# A minibinder on a Ruoffia methyltransferase

The surface covered by this binder combined short helical stretches with loops that offered exposed backbone, hydrophobic side chains and a scattering of charges. It belonged to the methylated-DNA–protein-cysteine methyltransferase of Ruoffia, a DNA repair protein.

Target sequence, possibly a single domain: MERKFTLSPTLYYTFHTVFNRLYTIASTEKGLAYVSPDDGDITILEKLFKGFTIQEDESINAESIKQLQEYTQGSRNEFDLVLDIQNGTPFQQSIWKALLDVPYGRTIHYGALAENINNPKAVRAVGGAVGQNPISIIIPCHRIIGKNGSLTGYNGGINVKMKLLDIEGIQYTG

Starting binder, 66 residues: QEPIDKLTIKEKEQLGQAYEPVAQEFMASMAAKEKNDEEVTDADEDAFHNKMQAVLKKFMEELAAQ

Structure prediction before any mutation:
């Protein structure tokens, strides 16, 4: 005789300093689900991960943190991490998945990104996708650059985008 | 060309702060267009680019005047 188990999913978070800001790093048992400069405010996790048990656990996030440190120090160009993208509309998820194919040191215009996912509406969805990027840095929304190298907005602020582009040696005009 | 690359870390932070309202305005415009099923046009992108260049120009002029 077996009991039926109803399991609530768990989100395991810890904090890590990146660019002199406190980032929340969070994973499910499936993979990395969240990276954001929330400055220690975990109340956003309750809104974004409804139905999850949210608890602190540094060890499940250790490899993600190691790779982020290597990237910011300039010794890593690619992430080797399993992602568990839990959030976003289907359009946003398609944008994030297409962005994962844009290599370190390269950029994409949002029109070209829309062509890559065969969805003409994706151009105007870029704003939502960038602002709602659940896994900052690893999903490389900073590699979206506007016409003539113009900086578009970025989750976490233009200052962070400029730092990421500088790490990667990418030129921008403003 | 007046390169952003020659700015100090602090000056880049200040420039990024100056850019932020314009960048957020453009992102909000894109979100509004999505809601209204409207396209982002070349004219929209040109206007955004020109606003960002104006921010950069003003920032560099204020630095040179110090």
């Amino acid at each position: 005789m077996e009991r039926k188990f109803t399991l609530s999913p768990t989100l395991y978070y810890t904090f890590h300093t990146v660019f002199n800001r406190l980032y929340t790093i969070a994973s499910t048992e499936k993979g990395l689900a969240y990276v954001s400069p929330d400055d220690g405010d975990i109340t956003i996790l309750e809104k974004l991960f409804k139905g999850f048990t949210i608890q602190e656990d540094e060890s499940i996030n250790a490899e993600s943190i190691k790779q982020l440190q290597e990237y910011t120090q300039g010794s890593r160009n690619e992430f080797d991490l399993v992602l568990d993208i839990q959030n976003g509309t289907p359009f946003q998820q398609s944008i994030w998945k297409a962005l994962l194919d844009v290599p370190y040191g390269r950029t994409i215009h949002y029109g070209a990104l829309a062509e890559n996912i065969n969805n003409p509406k994706a151009v105007r969805a870029v704003g939502g996708a960038v602002g709602q990027n659940p896994i900052s840095i690893i999903i490389p929304c900073h590699r979206i650059i506007g016409k003539n190298g113009s900086l578009t907005g970025y989750n976490g602020g233009i200052n962070v985008k400029m730092k990421l582009l500088d790490i990667e040696g990418i030129q921008y005009t403003g | 060309q007046e390169p952003i690359d020659k700015l100090t870390i602090k000056e880049k932070e200040q420039l990024g702060q100056a850019y932020e309202p314009v960048a957020q305005e453009f992102m909000a415009s894109m979100a509004a267009k999505e809601k209204n099923d409207e396209e982002v046009t070349d004219a929209d992108e040109d206007a955004f680019h020109n606003k960002m260049q104006a921010v950069l120009k003003k920032f560099m002029e204020e630095l040179a005047a110090q």

The binder met this surface with two helices, the loop between them and an N-terminal loop. Each variant was made from the best design so far, called the incumbent, and compared with it. All structures and binding effects here were predicted by computation, not measured. Target residues are labelled as such, and all others belong to the binder.

## Helix 1 and the connecting loop

The first variant combined L15→A and E20→H. In helix 1, L15 had grazed target M162, while E20 had hydrogen-bonded to the backbone of target I158. Predicted binding weakened greatly relative to the incumbent. The variant could not be placed reliably on the target. Losing a carboxylate suited to a backbone amide may have mattered, but the two swaps were not separated.

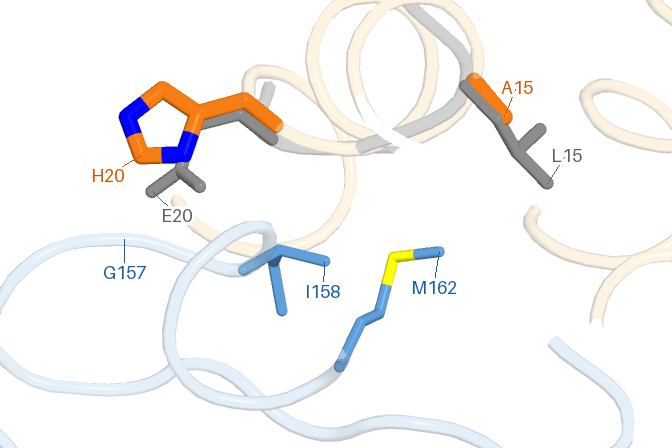
L15→A and E20→H laid onto the earlier pose near target G157, I158 and M162, with old side chains gray, new ones orange and target residues blue. Throughout, dashed lines are the polar contacts of just the one model drawn; the text follows the consensus of the predictions, so the two can differ.

E39→Y replaced a loop residue that had only brushed target R124. Its effect on predicted binding was roughly neutral, and E39 stayed. The tyrosine lay against that arginine, but the added contact apparently brought little net benefit.

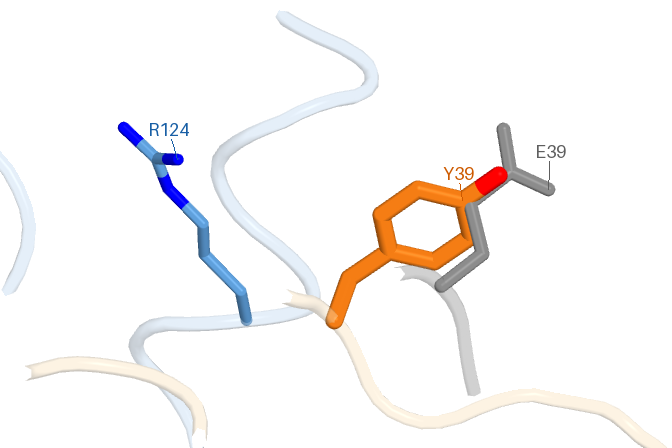
E39→Y beside target R124.

Y19→V and M27→L came together. Y19 had rested against target L151, I158, M162 and G174, and M27 against target G127, V130 and G153. Relative to the incumbent, this variant was predicted to bind worse. Leucine kept the methionine's partners, whereas valine scarcely reached target I158, and E13 lost its salt bridge to target K163. The small valine probably left uncovered a patch that the ring had filled.

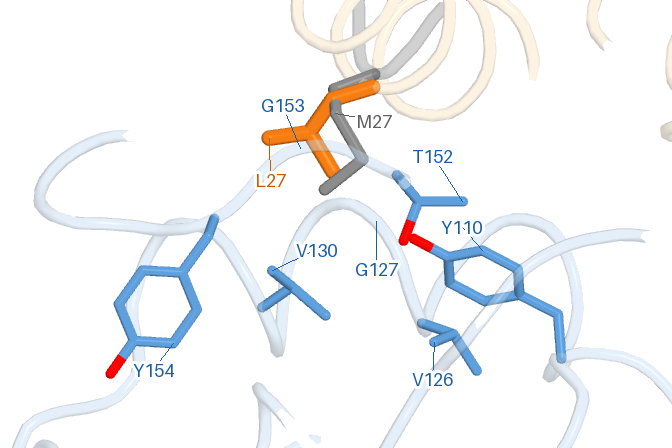
M27→L among target residues including G127, V130 and G153.

The next variant carried E13→Q and A23→Y, where E13 had paired with target K163 and A23 had sat against target I158. The result was a looser predicted binder than the incumbent. Glutamine gave up the salt bridge. Tyrosine added contacts with target G153 and G157 and a hydrogen bond to the backbone of target Y154, but Y19, E34 and F48 lost some packing. Either the missing charge or a ring that displaced its neighbors could have been responsible.

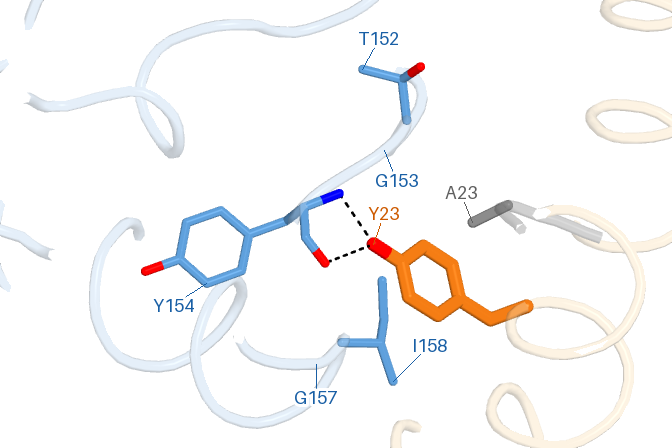
A23→Y near target G153, Y154, G157 and I158.

## Across both helices

In helix 2, E45→M was paired with M52→I. E45 had hydrogen-bonded to target H109 and leaned on target K147, while M52 had touched target G174. Computed binding weakened. Isoleucine kept its contact, and the new methionine lay against target Y110. That packing may not have repaid the lost polar contact, although the branched isoleucine could also have carried a cost.

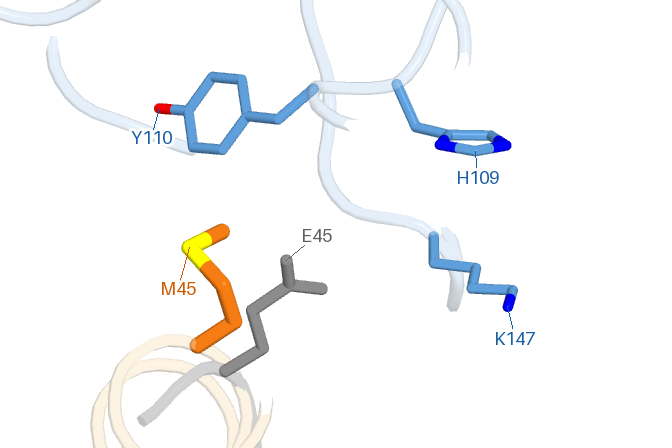
E45→M near target H109, Y110 and K147.

M27→W and D42→W introduced two large rings. M27 had lain against target G127, V130 and G153, and D42 had just reached target K147. The predicted effect was detrimental. W27 contacted target V126, G127, T152 and G153, hydrogen-bonding to the backbone of the last, and W42 settled against target K147. These added contacts did not explain the decline.

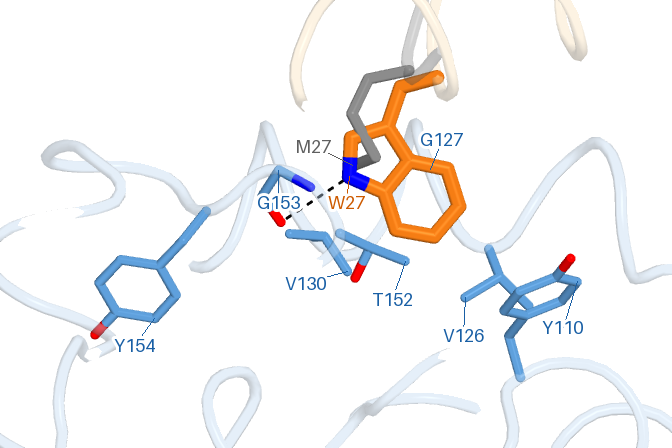
M27→W among target residues including V126, G127, T152 and G153.

L15→Y and E20→K changed the leucine that skimmed target M162 and the glutamate bonded to the backbone of target I158. This variant was expected to bind far worse than the incumbent, and no dependable bound arrangement emerged. Lysine cannot replace glutamate as a hydrogen-bond acceptor. Both variants lacking E20 thus fared badly, but both also lacked L15.

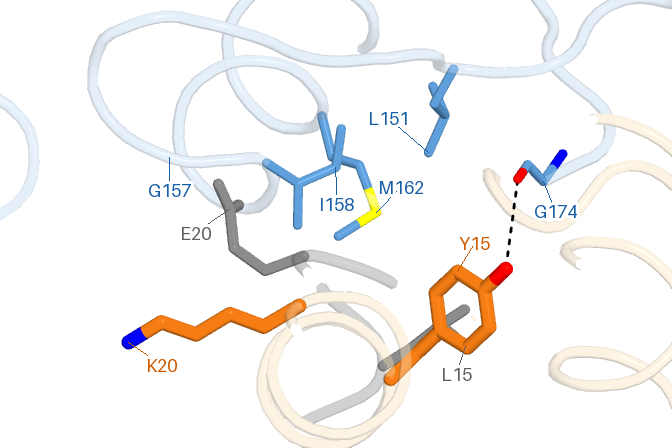
L15→Y and E20→K near target L151, G157, I158, M162 and G174.

K12→L came with E45→N. K12 had touched target M162 and formed a salt bridge with target D166, while E45 had engaged target H109 and K147. The resulting design was a much looser predicted binder, with no trustworthy placement. Removing charged contacts from both helices at once may have left it poorly anchored.

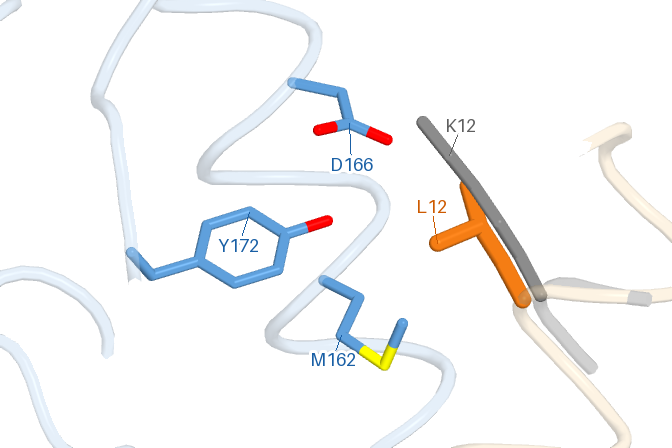
K12→L laid onto the earlier pose beside target M162, D166 and Y172.

D46→A trimmed a helix 2 residue in marginal contact with target K147. Predicted binding was essentially unchanged, and the starting design remained the incumbent. Alanine made no lasting target contact, which suggested that the aspartate had contributed little.

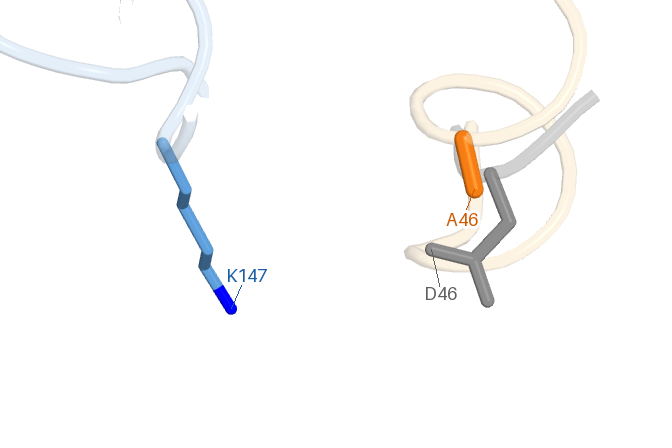
D46→A beside target K147.

Q17→D altered a helix 1 residue that had lightly touched target N159. The effect on predicted binding was favorable, and the swap was carried forward. Aspartate hydrogen-bonded to that asparagine, probably because its shorter, charged side chain held an acceptor at a suitable distance from the amide.

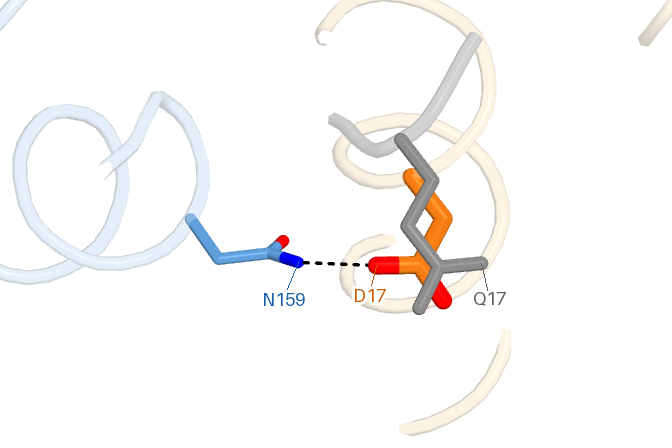
Q17→D beside target N159.

## Helix 2 and the loop leading into it

E45→F and F48→H were made together. In the incumbent, E45 had hydrogen-bonded to target H109, Y110 and the backbone of target K147, while F48 had covered target S150, L151 and T152. The pair was predicted to bind better, and both swaps were kept. F45 packed against target Y110, V123 and T152, and H48 hydrogen-bonded to the backbone of target T152. A ring at 45 may have filled this patch more fully than methionine had, though neither swap was tested alone.

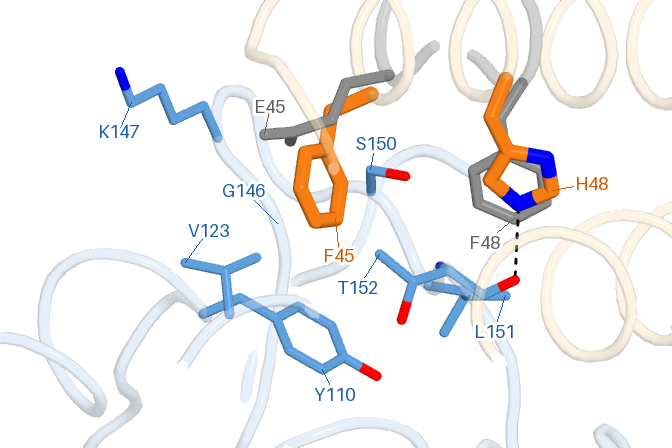
E45→F and F48→H near target Y110, V123, K147, S150, L151 and T152.

D37→E and F45→I followed. D37 had formed a salt bridge with target R124, and F45 had lain on target Y110, V123 and T152. The modelled result was a far looser binder than the incumbent. The binder shifted, and neither new residue held a steady target contact. Preserving charge and hydrophobicity was apparently insufficient when length and shape changed.

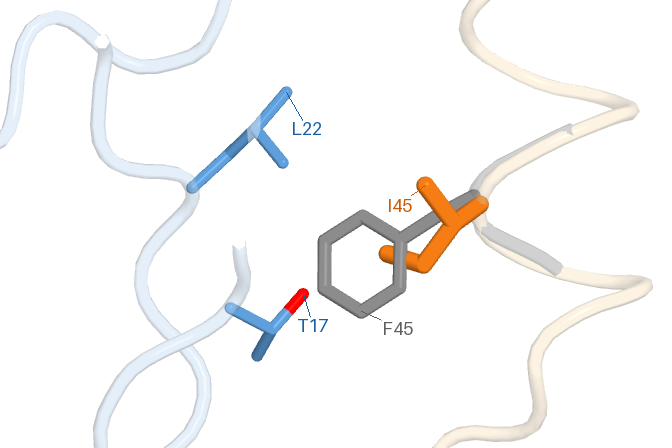
F45→I with the old binder laid onto the new pose, showing target T17 and L22.

H48→T replaced the histidine that lay against target T152 and bonded to its backbone. Computed binding stayed about level, so H48 was retained. Threonine only grazed that residue, while F26, M27 and M30 gained packing and Y19 and F45 lost some. The histidine's hydrogen bond therefore seemed dispensable, or readily compensated.

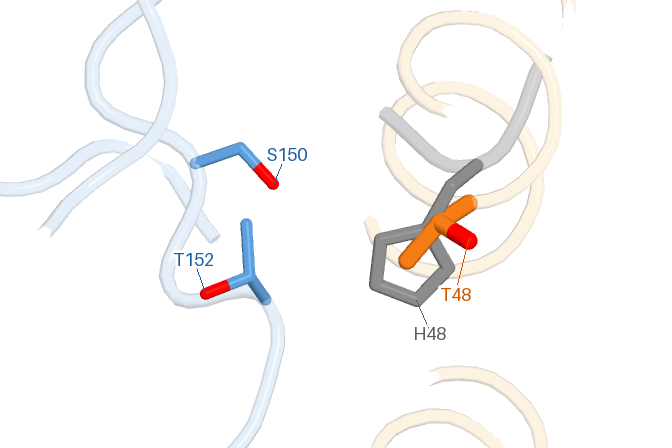
H48→T beside target S150 and T152.

## Helix 1 opposite target N159

G16→T added a branched side chain where glycine had made slight contact with target I158, N159 and M162. The predicted effect was strongly detrimental. Threonine pressed against target N159 and M162, but E13 lost both its backbone hydrogen bond to target N159 and its salt bridge with target K163. The extra bulk probably wedged the helices apart.

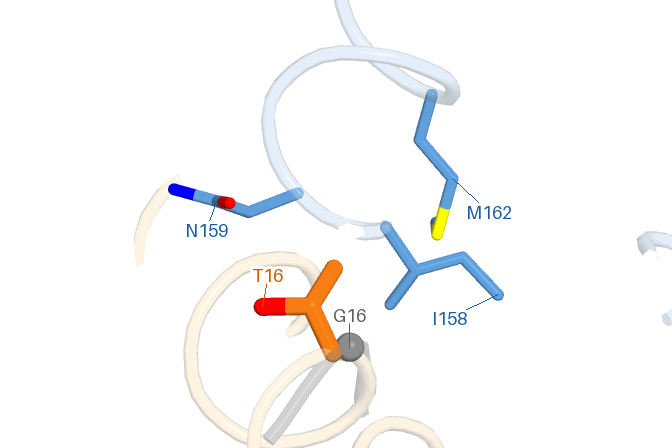
G16→T facing target I158, N159 and M162.

G16→A put just a methyl group at the same lightly touching position. The variant was expected to bind about as well as the incumbent, and glycine stayed. Alanine packed against target I158 and N159, while the hydrogen bonds from E13 and D17 to target N159 disappeared. Gains and losses may have cancelled.

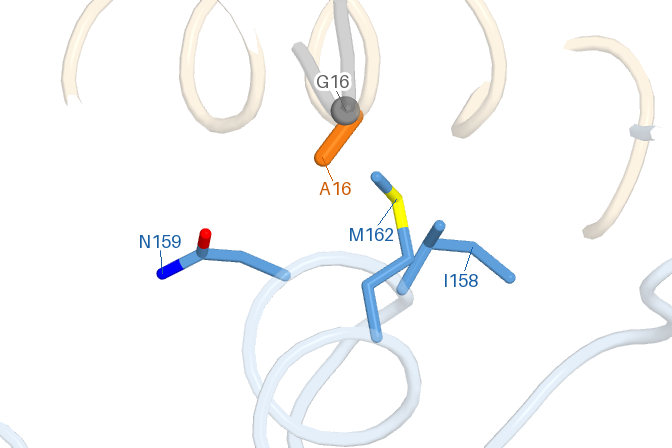
G16→A facing target I158, N159 and M162.

G16→N offered a polar amide to the three target residues that glycine had skirted. This gave a much looser predicted binder, for which no reliable complex was obtained. Together with threonine and alanine, it suggested that there was room here for little more than a methyl group.

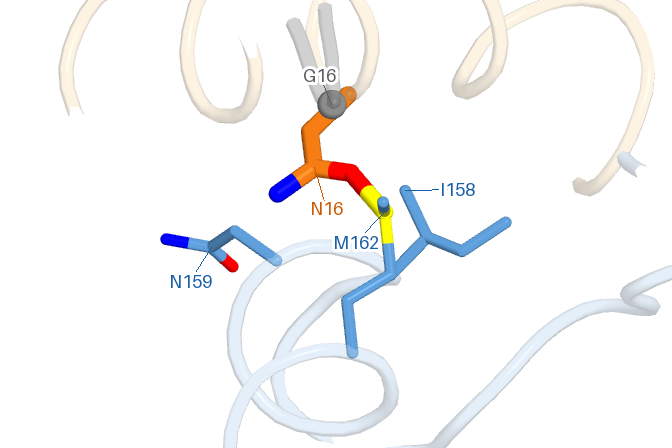
G16→N facing target I158, N159 and M162.

## The N-terminal loop and the far end of helix 1

D5→L replaced a loop residue that hydrogen-bonded to target Q171 in the incumbent. Predicted binding was about unchanged, and the swap was not kept. Leucine hardly met that glutamine, so the lost bond was probably worth little, as is common where water competes for polar groups.

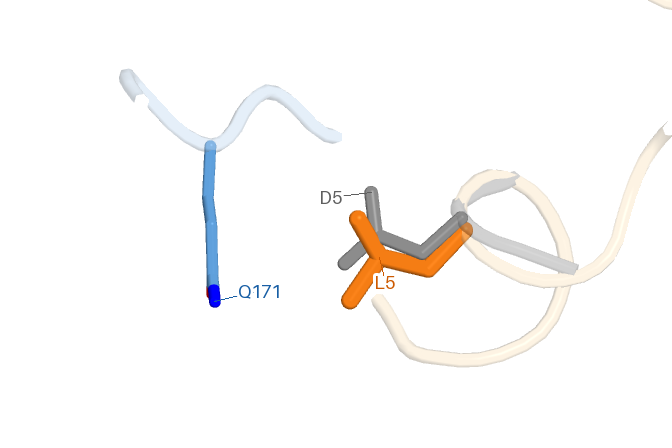
D5→L beside target Q171.

E2→N was combined with M30→L. E2 had made no stable target contact, and M30 had rested on target Y110. The effect on computed binding was favorable, and both swaps were adopted. N2 hydrogen-bonded to target Q171 and the backbone of target Y172. Leucine kept the tyrosine contact, while M27 gained packing on target T152 and K33 on target R124. A tethered N-terminus, a better-seated helix or both could have explained the gain.

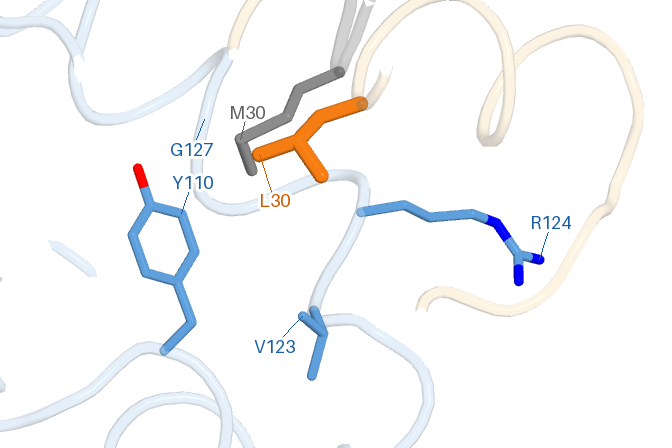
M30→L near target Y110, V123, R124 and G127.

## The interface as a whole

That last variant was the best overall, carrying E2→N, Q17→D, M30→L, E45→F and F48→H. It was predicted to bind far better than the start, with a confidently modelled interface.

Final sequence: QNPIDKLTIKEKEQLGDAYEPVAQEFMASLAAKEKNDEEVTDADFDAHHNKMQAVLKKFMEELAAQ

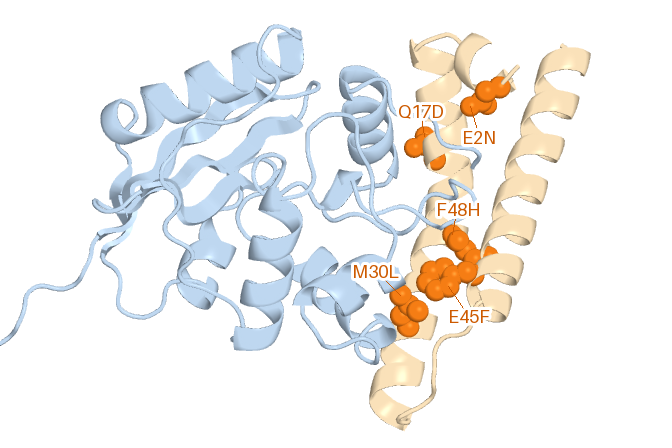
The final complex, with the target pale blue, the binder pale orange and side chains that differ from the start as orange spheres.

The predictions favored a hydrophobic center of well-fitted side chains: a large ring at 19 over target L151, I158 and M162, a small residue at 23, methionine at 27, and leucine at 30 with phenylalanine at 45 against target Y110. Around it, they favored acceptors at 17 and 20 for target N159 and the backbone of target I158, and an amide at 2 for target Q171 and Y172. The preferred designs also kept K12, E13 and D37 opposite target D166, K163 and R124, respectively. Most of these preferences came from paired swaps, so individual contributions remained uncertain.

Positions 5, 39, 46 and 48 tolerated the single swaps tried, whereas position 16 called for glycine or at most alanine. The predictions argued against bulk at that close approach and, less directly, against large rings at 23 and 27, a small side chain at 19, or disturbing the salt bridges of K12, E13 and D37.